Minibinder design against BgtE-20051

The target is BgtE-20051, from Blumeria graminis.

Target sequence: MKFIHFTKATTILSLFTSLCATQAVNDGYAMFNCHGVIFYSESVFASAAKAHSLTLGQVNHYPIEIISSTFSGQSPHRLFPMVLDTEVYQGGPLSYFFVVVDRNGREQGLVFNTQNGYQPCQLIL

Starting binder sequence: QNNRFPSPEDKIALMEEHMEEVKNESPKVYEQMQKEKEKFLKFVEDVEKNGGSSMSEEEIQREMNKYYQPFMKVYMKFLQEQEAKQQ

Predicted starting complex, target first:
């Protein structure tokens, strides 16, 4: 039995109202589970915006362009590094987590880079 | 359960998997990872002893994420260093 079923809809609505008014200016809601690391919506959307708006390679060789048939949206896609916590990558050491955007800038999820390629992170519902 | 919040057990299993990867490649990073894992385990132990009675589930998950992040930062530094050596 998960805490999610009954209180989820009510709690989400209350948290959204509170987040807009009092609490979550910097974080947003828990959006992705990446190998046990939680990424919050403000960081995800801010990073996706950078992935789309920057010139390829502008920040320490990122964003990069990829061709992928595994992501929804329109190819080509771009990857931009995620930084743990709520920051947006500005250079320096890379995480192995990346936000993916399609050619129209629509966020298509997060991935982590493994020896077996890019594996998707799990959207938290 | 693909869409669930990761449990402490899920995080511990991932930590152990990552430490095994690093163990023979970088003893220095391995030691740093072990120190961060110990801090995480201490937090889990403290929550279990107190039964979580003073913290909501949401509060516990946010704190657990904070204790997990330093471990992952050390691991990601290792991955970055390995990628740079291959260039």
């Amino acid at each position: 039995m998960k805490f999610i079923h009954f209180t989820k809809a009510t709690t989400i609505l209350s948290l959204f109202t509170s987040l807009c008014a009092t609490q979550a200016v910097n974080d947003g809601y828990a959006m992705f589970n990446c190998h046990g690391v939680i990424f919050y919506s403000e960081s995800v959307f801010a990073s996706a915006a950078k992935a789309h708006s920057l010139t390829l390679g502008q920040v320490n060789h990122y964003p990069i362009e990829i061709i992928s048939s595994t992501f929804s949206g329109q190819s080509p896609h771009r990857l931009f590094p995620m930084v743990l916590d709520t920051e947006v990558y500005q250079g320096g050491p890379l995480s192995y987590f990346f936000v993916v955007v399609d050619r129209n800038g629509r966020e298509q999820g997060l991935v982590f880079n493994t020896q077996n390629g890019y594996q998707p992170c799990q959207l938290i519902l | 359960q693909n869409n669930r919040f990761p449990s402490p057990e899920d995080k511990i299993a991932l930590m152990e998997e990552h430490m095994e990867e690093v163990k023979n490649e970088s003893p220095k990073v391995y030691e740093q990872m072990q120190k961060e894992k110990e801090k995480f385990l201490k937090f889990v132990e403290d929550v279990e002893k107190n039964g979580g009675s003073s913290m909501s589930e949401e509060e516990i998950q946010r704190e657990m994420n904070k204790y997990y992040q330093p471990f992952m930062k050390v691991y990601m530094k290792f991955l970055q260093e390995q990628e740079a050596k291959q260039q």

All structures and binding outcomes here are computed predictions, not measurements.

The first candidate edits the starting binder, the initial baseline, with Lys73→Trp and Met76→Leu. Binding-wise, it is predicted to be impaired. In the binder's third helix, Lys73 rests against target Leu84, and Met76 against target Ser95 and Phe97. The variant cannot be placed reliably. A bulky ring and a branched side chain may fit this surface less well than two flexible chains, and neither edit is kept.

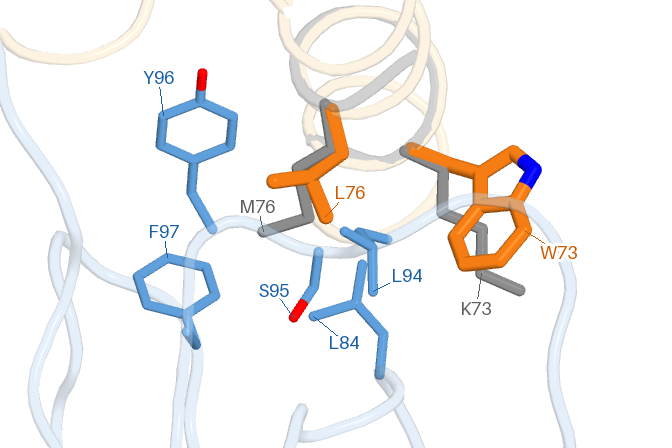
Met76→Leu and Lys73→Trp laid onto the baseline pose near target Leu84, Ser95 and Phe97, with old side chains gray, new ones orange and target residues blue. The close-ups each come from a single predicted structure, whose polar contacts are dashed; a bond that most other predictions lack is treated as absent in the text.

The Leu14→Ala, Asn65→Ser variant is built from the baseline. Toward the target, it is the weaker binder in prediction. Leu14, in the first helix, lies against target His35, while Asn65, in the third, touches target Ile38 and hydrogen-bonds to its backbone. Both replacements are shorter and may fall short of these partners, though no dependable pose emerges to show it. The baseline stays.

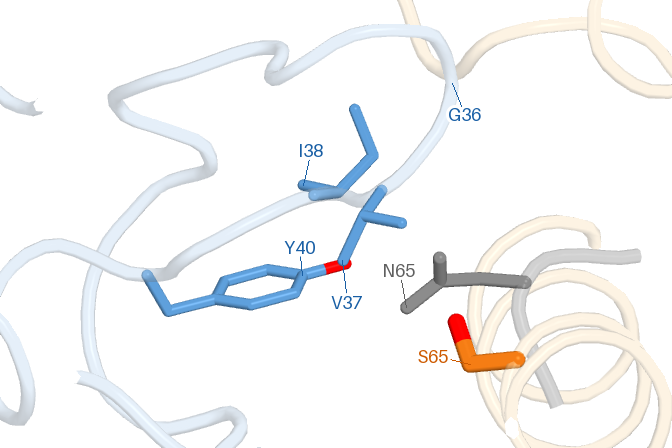
Asn65→Ser beside target Val37, Ile38 and Tyr40.

If Phe5→Glu and Lys11→Phe go ahead, the baseline is expected to remain the better binder. Phe5, in the binder's N-terminal loop, covers target Ala30, and Lys11, in the first helix, hydrogen-bonds to the backbone of target Gly36. The variant's placement is uncertain, but it plausibly suffers from a charge on a nonpolar patch, a lost side-chain donor, or both. It is dropped.

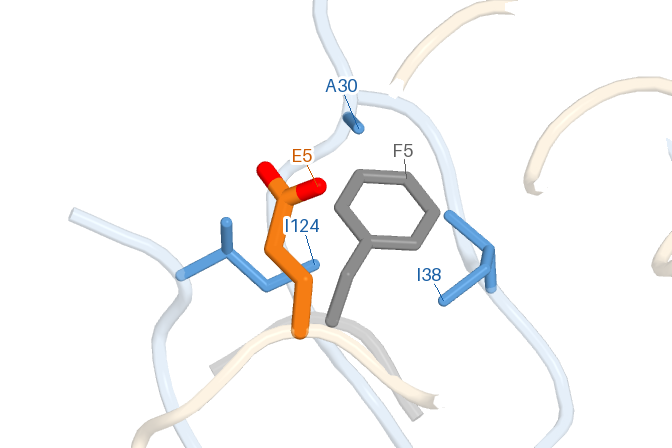
Phe5→Glu laid onto the baseline pose near target Ala30, Ile38 and Ile124.

Two edits are made to the binder's third helix: Met72→Ala and Glu83→Gln. The predicted outcome for binding is a decline. Met72 sits against target Val37, whereas Glu83 only grazes target Tyr96. With no clear pose for the variant, a gap left by the small alanine is a reasonable guess at the cause. The baseline is retained.

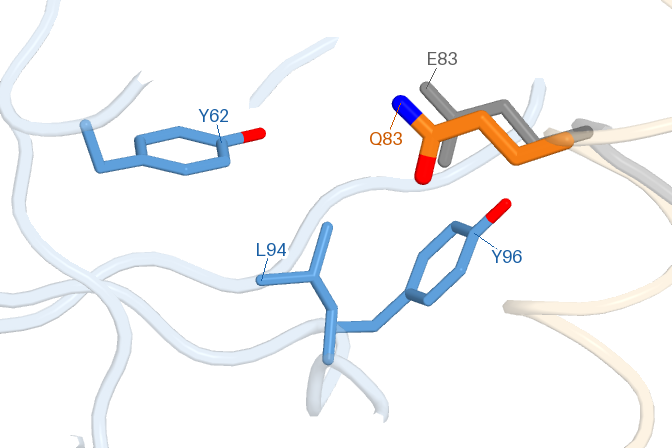
Glu83→Gln laid onto the baseline pose near target Tyr62, Leu94 and Tyr96.

The Glu57→Ile, Gln80→Trp mutant should bind the target less avidly than the baseline, according to the prediction. Both positions are in the third helix, where Glu57 has no lasting target contact and Gln80 just brushes target Tyr96. These sparse contacts do not explain the result, and the mutant, which finds no convincing pose, is set aside.

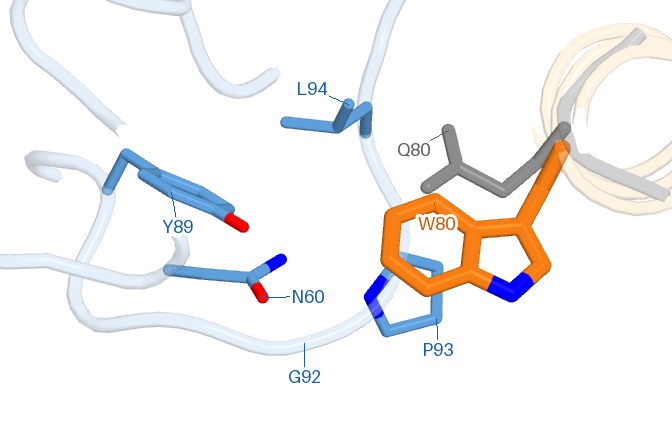
Gln80→Trp laid onto the baseline pose near target Tyr89, Pro93 and Leu94.

Binding-wise, the Arg4→Glu, Asn65→Tyr variant is modelled as impaired. Arg4, in the binder's loop, makes no regular contact with the target. Tyrosine at 65 replaces the compact amide that bonds to the backbone of target Ile38, and its ring may be too large for that spot. The binding mode is unresolved, and the baseline stands.

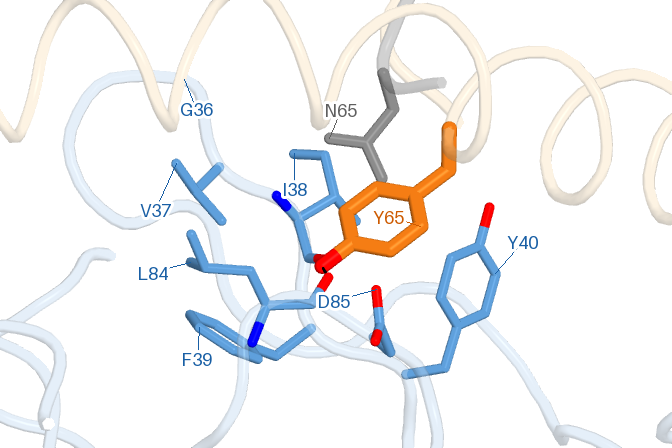
Asn65→Tyr beside target Ile38, Tyr40 and Leu84.

The Glu16→Asp, Gln86→Asn variant is built from the baseline. Toward the target, it is computed to be the stronger binder. The edits shorten side chains in the first and third helices, neither in steady contact with the target before or after. The pose shifts and binder Glu83 gains a hydrogen bond to target Tyr96, so any benefit seems indirect. This candidate becomes the baseline.

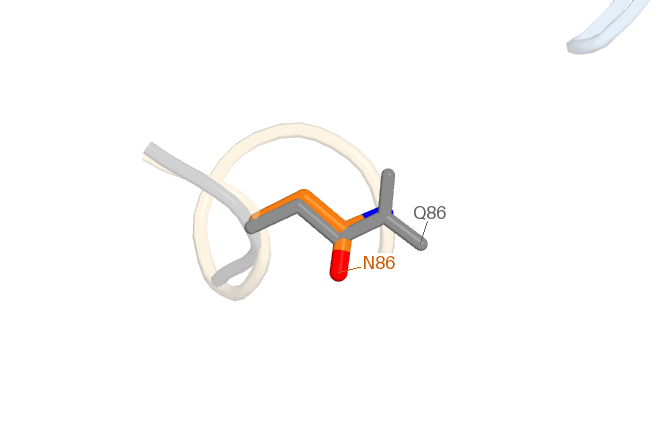
Gln86→Asn, with the old binder laid onto the new pose and no target residue near enough to draw.

If Glu57→Leu and Gln61→Lys go ahead, the baseline is predicted to be by far the better binder. In the third helix, Glu57 has no stable partner and Gln61 lightly touches target Tyr40. The pair adds positive charge near binder Arg62, which might disturb that region, but the variant has no trustworthy pose and the contacts settle little. It is not adopted.

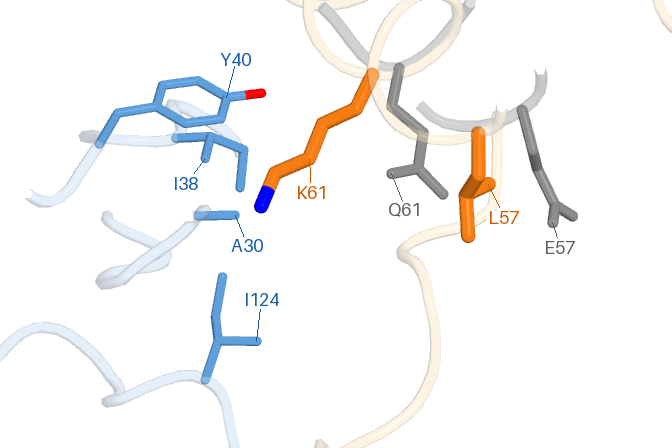
Gln61→Lys and Glu57→Leu laid onto the baseline pose near target Ile38 and Tyr40.

The binder next receives Asn2→Ser and Leu14→Val. The computed outcome for binding is a steep decline. Asn2, in the loop, only skims target Gln122, while Leu14 leans on target His35. Valine, like alanine earlier, may lack leucine's reach, and it is less comfortable in a helix. No firm pose is found, and both edits are discarded.

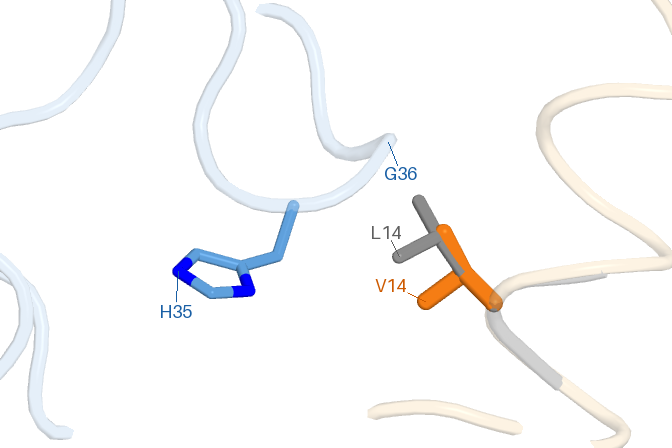
Leu14→Val laid onto the baseline pose near target His35 and Gly36.

The Phe5→Asn, Leu14→Gln mutant is expected to bind much less avidly than the baseline. Binder Phe5 now lies against target Ala30 and Ile124, and Leu14 against target His35. Polar amides probably replace this hydrophobic packing poorly, although the mutant cannot be positioned with any certainty. The baseline holds.

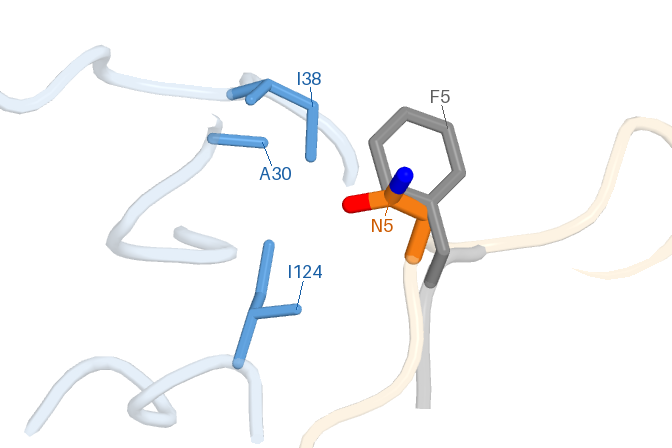
Phe5→Asn laid onto the baseline pose near target Ala30, Ile38 and Ile124.

Binding-wise, the Lys11→Trp, Glu57→Leu variant is predicted to be greatly improved. Binder Trp11 keeps lysine's hydrogen bond to the backbone of target Gly36 and also packs against that residue. An indole offers both a donor and a flat face, which may suit an exposed glycine; the phenylalanine tried earlier has no such donor. Leu57 makes no steady target contact.

As the pose shifts, the backbone of binder Arg4 bonds to target Asn33, and binder Met76 and Gln82 meet target Tyr96 and Gln115, respectively. Trp11 is the likelier contributor, though it is not tested alone, and Leu57's presence here casts suspicion on Gln61→Lys in the earlier pairing. Both edits enter the baseline.

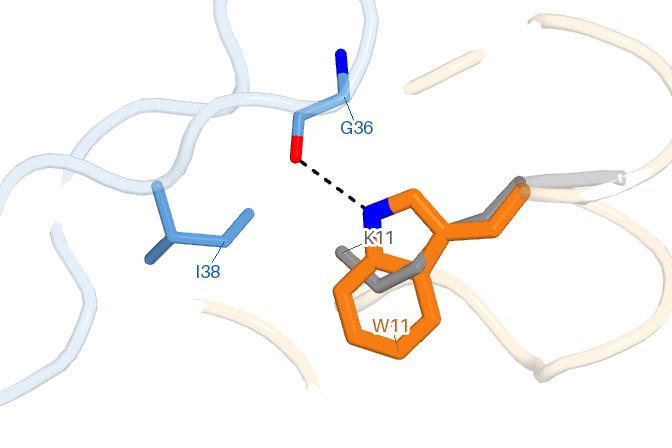
Lys11→Trp near target Gly36 and Ile38, with the old binder laid onto the new pose.

The Asn3→Gln, His18→Trp variant is built from this baseline. Toward the target, it is much the weaker binder in the model. Binder Asn3 rests on target Leu125, and their backbones share a hydrogen bond. His18, in the first helix, barely reaches target His35. Either larger side chain could upset the fit, but the pose is too uncertain to tell. Neither is kept.

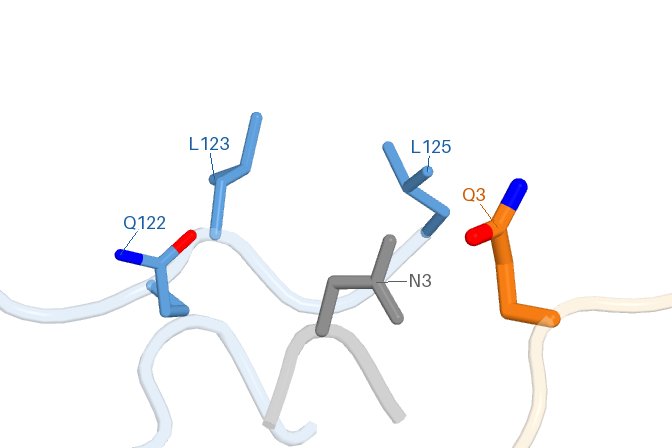
Asn3→Gln laid onto the baseline pose near target Gln122, Leu123 and Leu125.

If Phe5→Tyr and Asn65→Gln go ahead, the baseline is expected to remain the far better binder. Binder Phe5 contacts target Ala30 and Ile38, a nonpolar setting that may not welcome a hydroxyl. Glutamine keeps the amide at 65, but its extra carbon could misalign the bond to target Ile38. Despite the conservative edits, no reliable pose results, and the candidate is dropped.

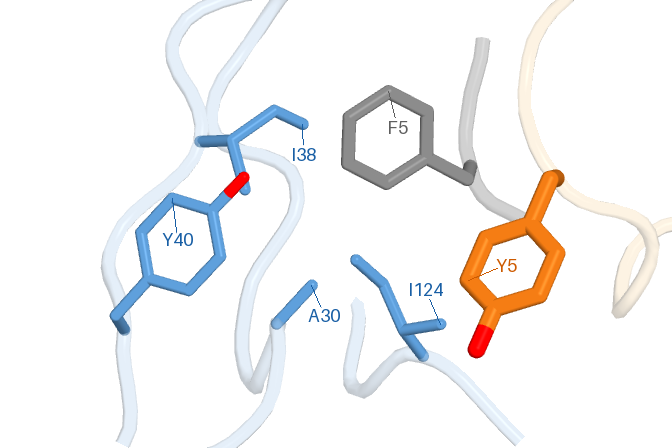
Phe5→Tyr laid onto the baseline pose near target Ala30, Ile38 and Tyr40.

Two edits are made to the binder: Asn2→Leu and Gln80→Asp. The modelled outcome for binding is an improvement. Position 2 bonds to target Asn33 through its backbone both before and after. Gln80 simply packs against target Tyr96, whereas in the shifted pose Asp80 hydrogen-bonds to it through both backbone and side chain. A short acceptor may suit this tyrosine, though the credit belongs to the pair. Both are carried forward.

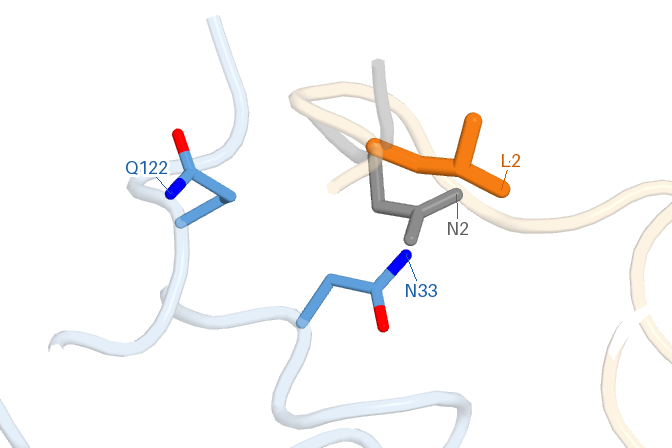
Asn2→Leu near target Asn33 and Gln122, with the old binder laid onto the new pose.

The Asn65→Pro, Met72→Gln mutant should, by prediction, bind far less avidly than the baseline. Proline cannot reproduce binder Asn65's bond to target Ile38 and tends to kink a helix. Glutamine puts a polar group where Met72 meets target Val37. Either could explain why the mutant lacks a well-defined pose, and the baseline stays.

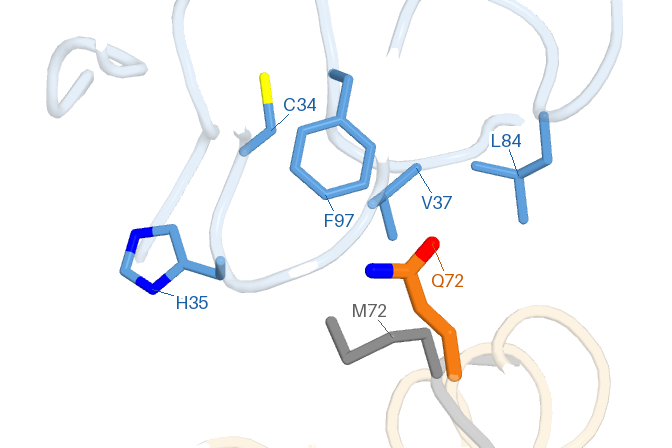
Met72→Gln laid onto the baseline pose near target Val37, Leu84 and Phe97.

Binding-wise, the Phe5→Ile, His18→Tyr variant is computed to be improved. Binder Ile5 keeps the contact with target Ala30 but gives up the one with Ile38. Tyr18 grazes target Phe112 as well as His35, and with the pose shifted, binder Pro6 settles against target Asn33. Unlike the glutamate, asparagine and tyrosine tried at 5, isoleucine is wholly nonpolar, which may be what counts there. These modest changes only partly explain the gain. The candidate becomes the baseline.

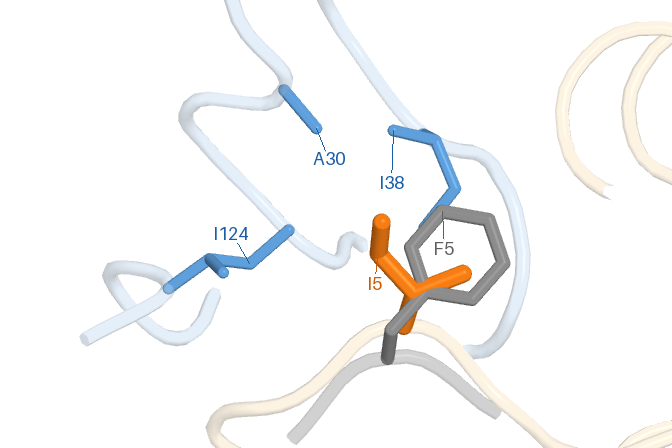
Phe5→Ile near target Ala30, Ile38 and Ile124, with the old binder laid onto the new pose.

The Pro6→Glu, Met72→Val variant is built from the baseline. Toward the target, it is predicted to be a far weaker binder. Binder Pro6 packs against target Asn33 and Ile38, but Glu6 only brushes target Ile12, Leu13 and Phe16. Val72 keeps target Val37 and trades Phe112 for Phe97.

In the shifted pose, binder Tyr18 and Leu57 gain packing on target Phe112 and Leu15, respectively. However, binder Leu2 and Arg4 lose their backbone bonds to target Asn33, as does Asn3 to target Leu125. This suggests that the rigid proline holds the loop in place. The edits are discarded.

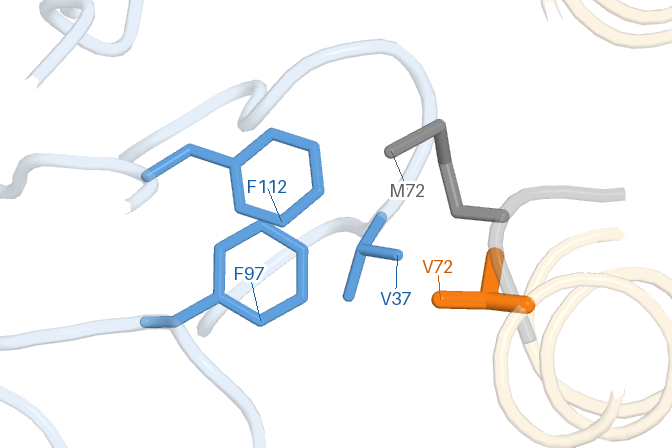
Met72→Val beside target Val37, Phe97 and Phe112.

If Asp46→Phe and Asn65→Tyr go ahead, the baseline is expected to be much the better binder. Asp46, in the second helix, has no steady target contact, while tyrosine again replaces the amide bonded to target Ile38. No credible pose emerges. The loss of Asn65 is the likelier cause, since every candidate that replaces it fares worse, though always alongside another edit. The baseline is unchanged.

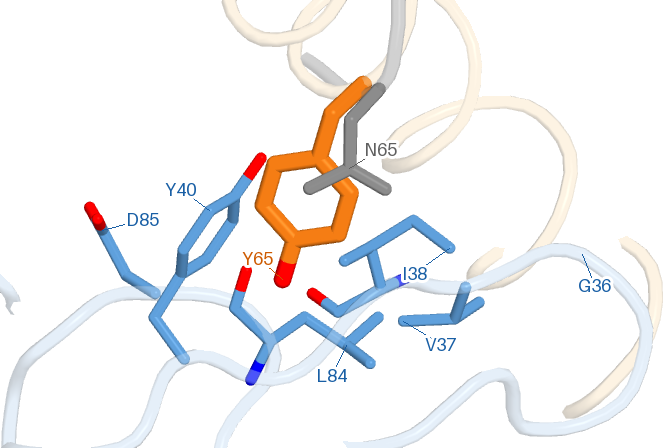
Asn65→Tyr laid onto the baseline pose near target Ile38, Tyr40 and Leu84.

The best design overall carries Asn2→Leu, Phe5→Ile, Lys11→Trp, Glu16→Asp, His18→Tyr, Glu57→Leu, Gln80→Asp and Gln86→Asn. It is predicted to bind far better than the starting design, with a confidently modelled interface.

Final binder sequence: QLNRIPSPEDWIALMDEYMEEVKNESPKVYEQMQKEKEKFLKFVEDVEKNGGSSMSLEEIQREMNKYYQPFMKVYMKFLDEQEAKNQ

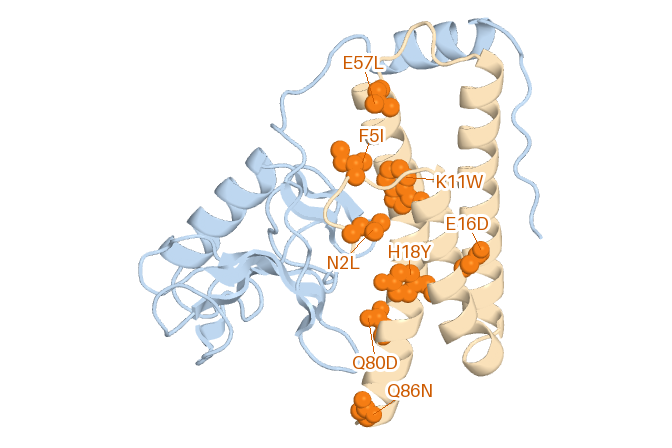
The final complex, with the target pale blue, the binder pale orange and side chains that differ from the start as orange spheres.

The predictions favor a binder that hydrogen-bonds to the target's exposed backbone around His35 to Ile38. Binder Trp11 does so at Gly36, Tyr68 at His35 and Asn65 at Ile38, with a donor-bearing ring favored at 11 and a short amide at 65. Nearby, binder Arg62 supplies a positive charge for target Asp27. The binder's N-terminal loop attaches through its own backbone to target Asn33 and Leu125, and does best with a nonpolar side chain at 5 and proline at 6.

Along the third helix, the favored design has flexible, hydrophobic methionines at 72 and 76, covering target Val37, Leu84, Phe97 and Phe112 between them. Binder Gln69 and Lys73 also meet target Leu84, Tyr75 and Leu79 pack against target Phe112, and the acceptors Asp80 and Glu83 engage target Tyr96.

The predictions argue against replacing binder Asn65 or Pro6, putting polar groups at 5, and using shorter or polar side chains at 14 or 72. Because the edits all come in pairs, these single-position preferences remain inferences.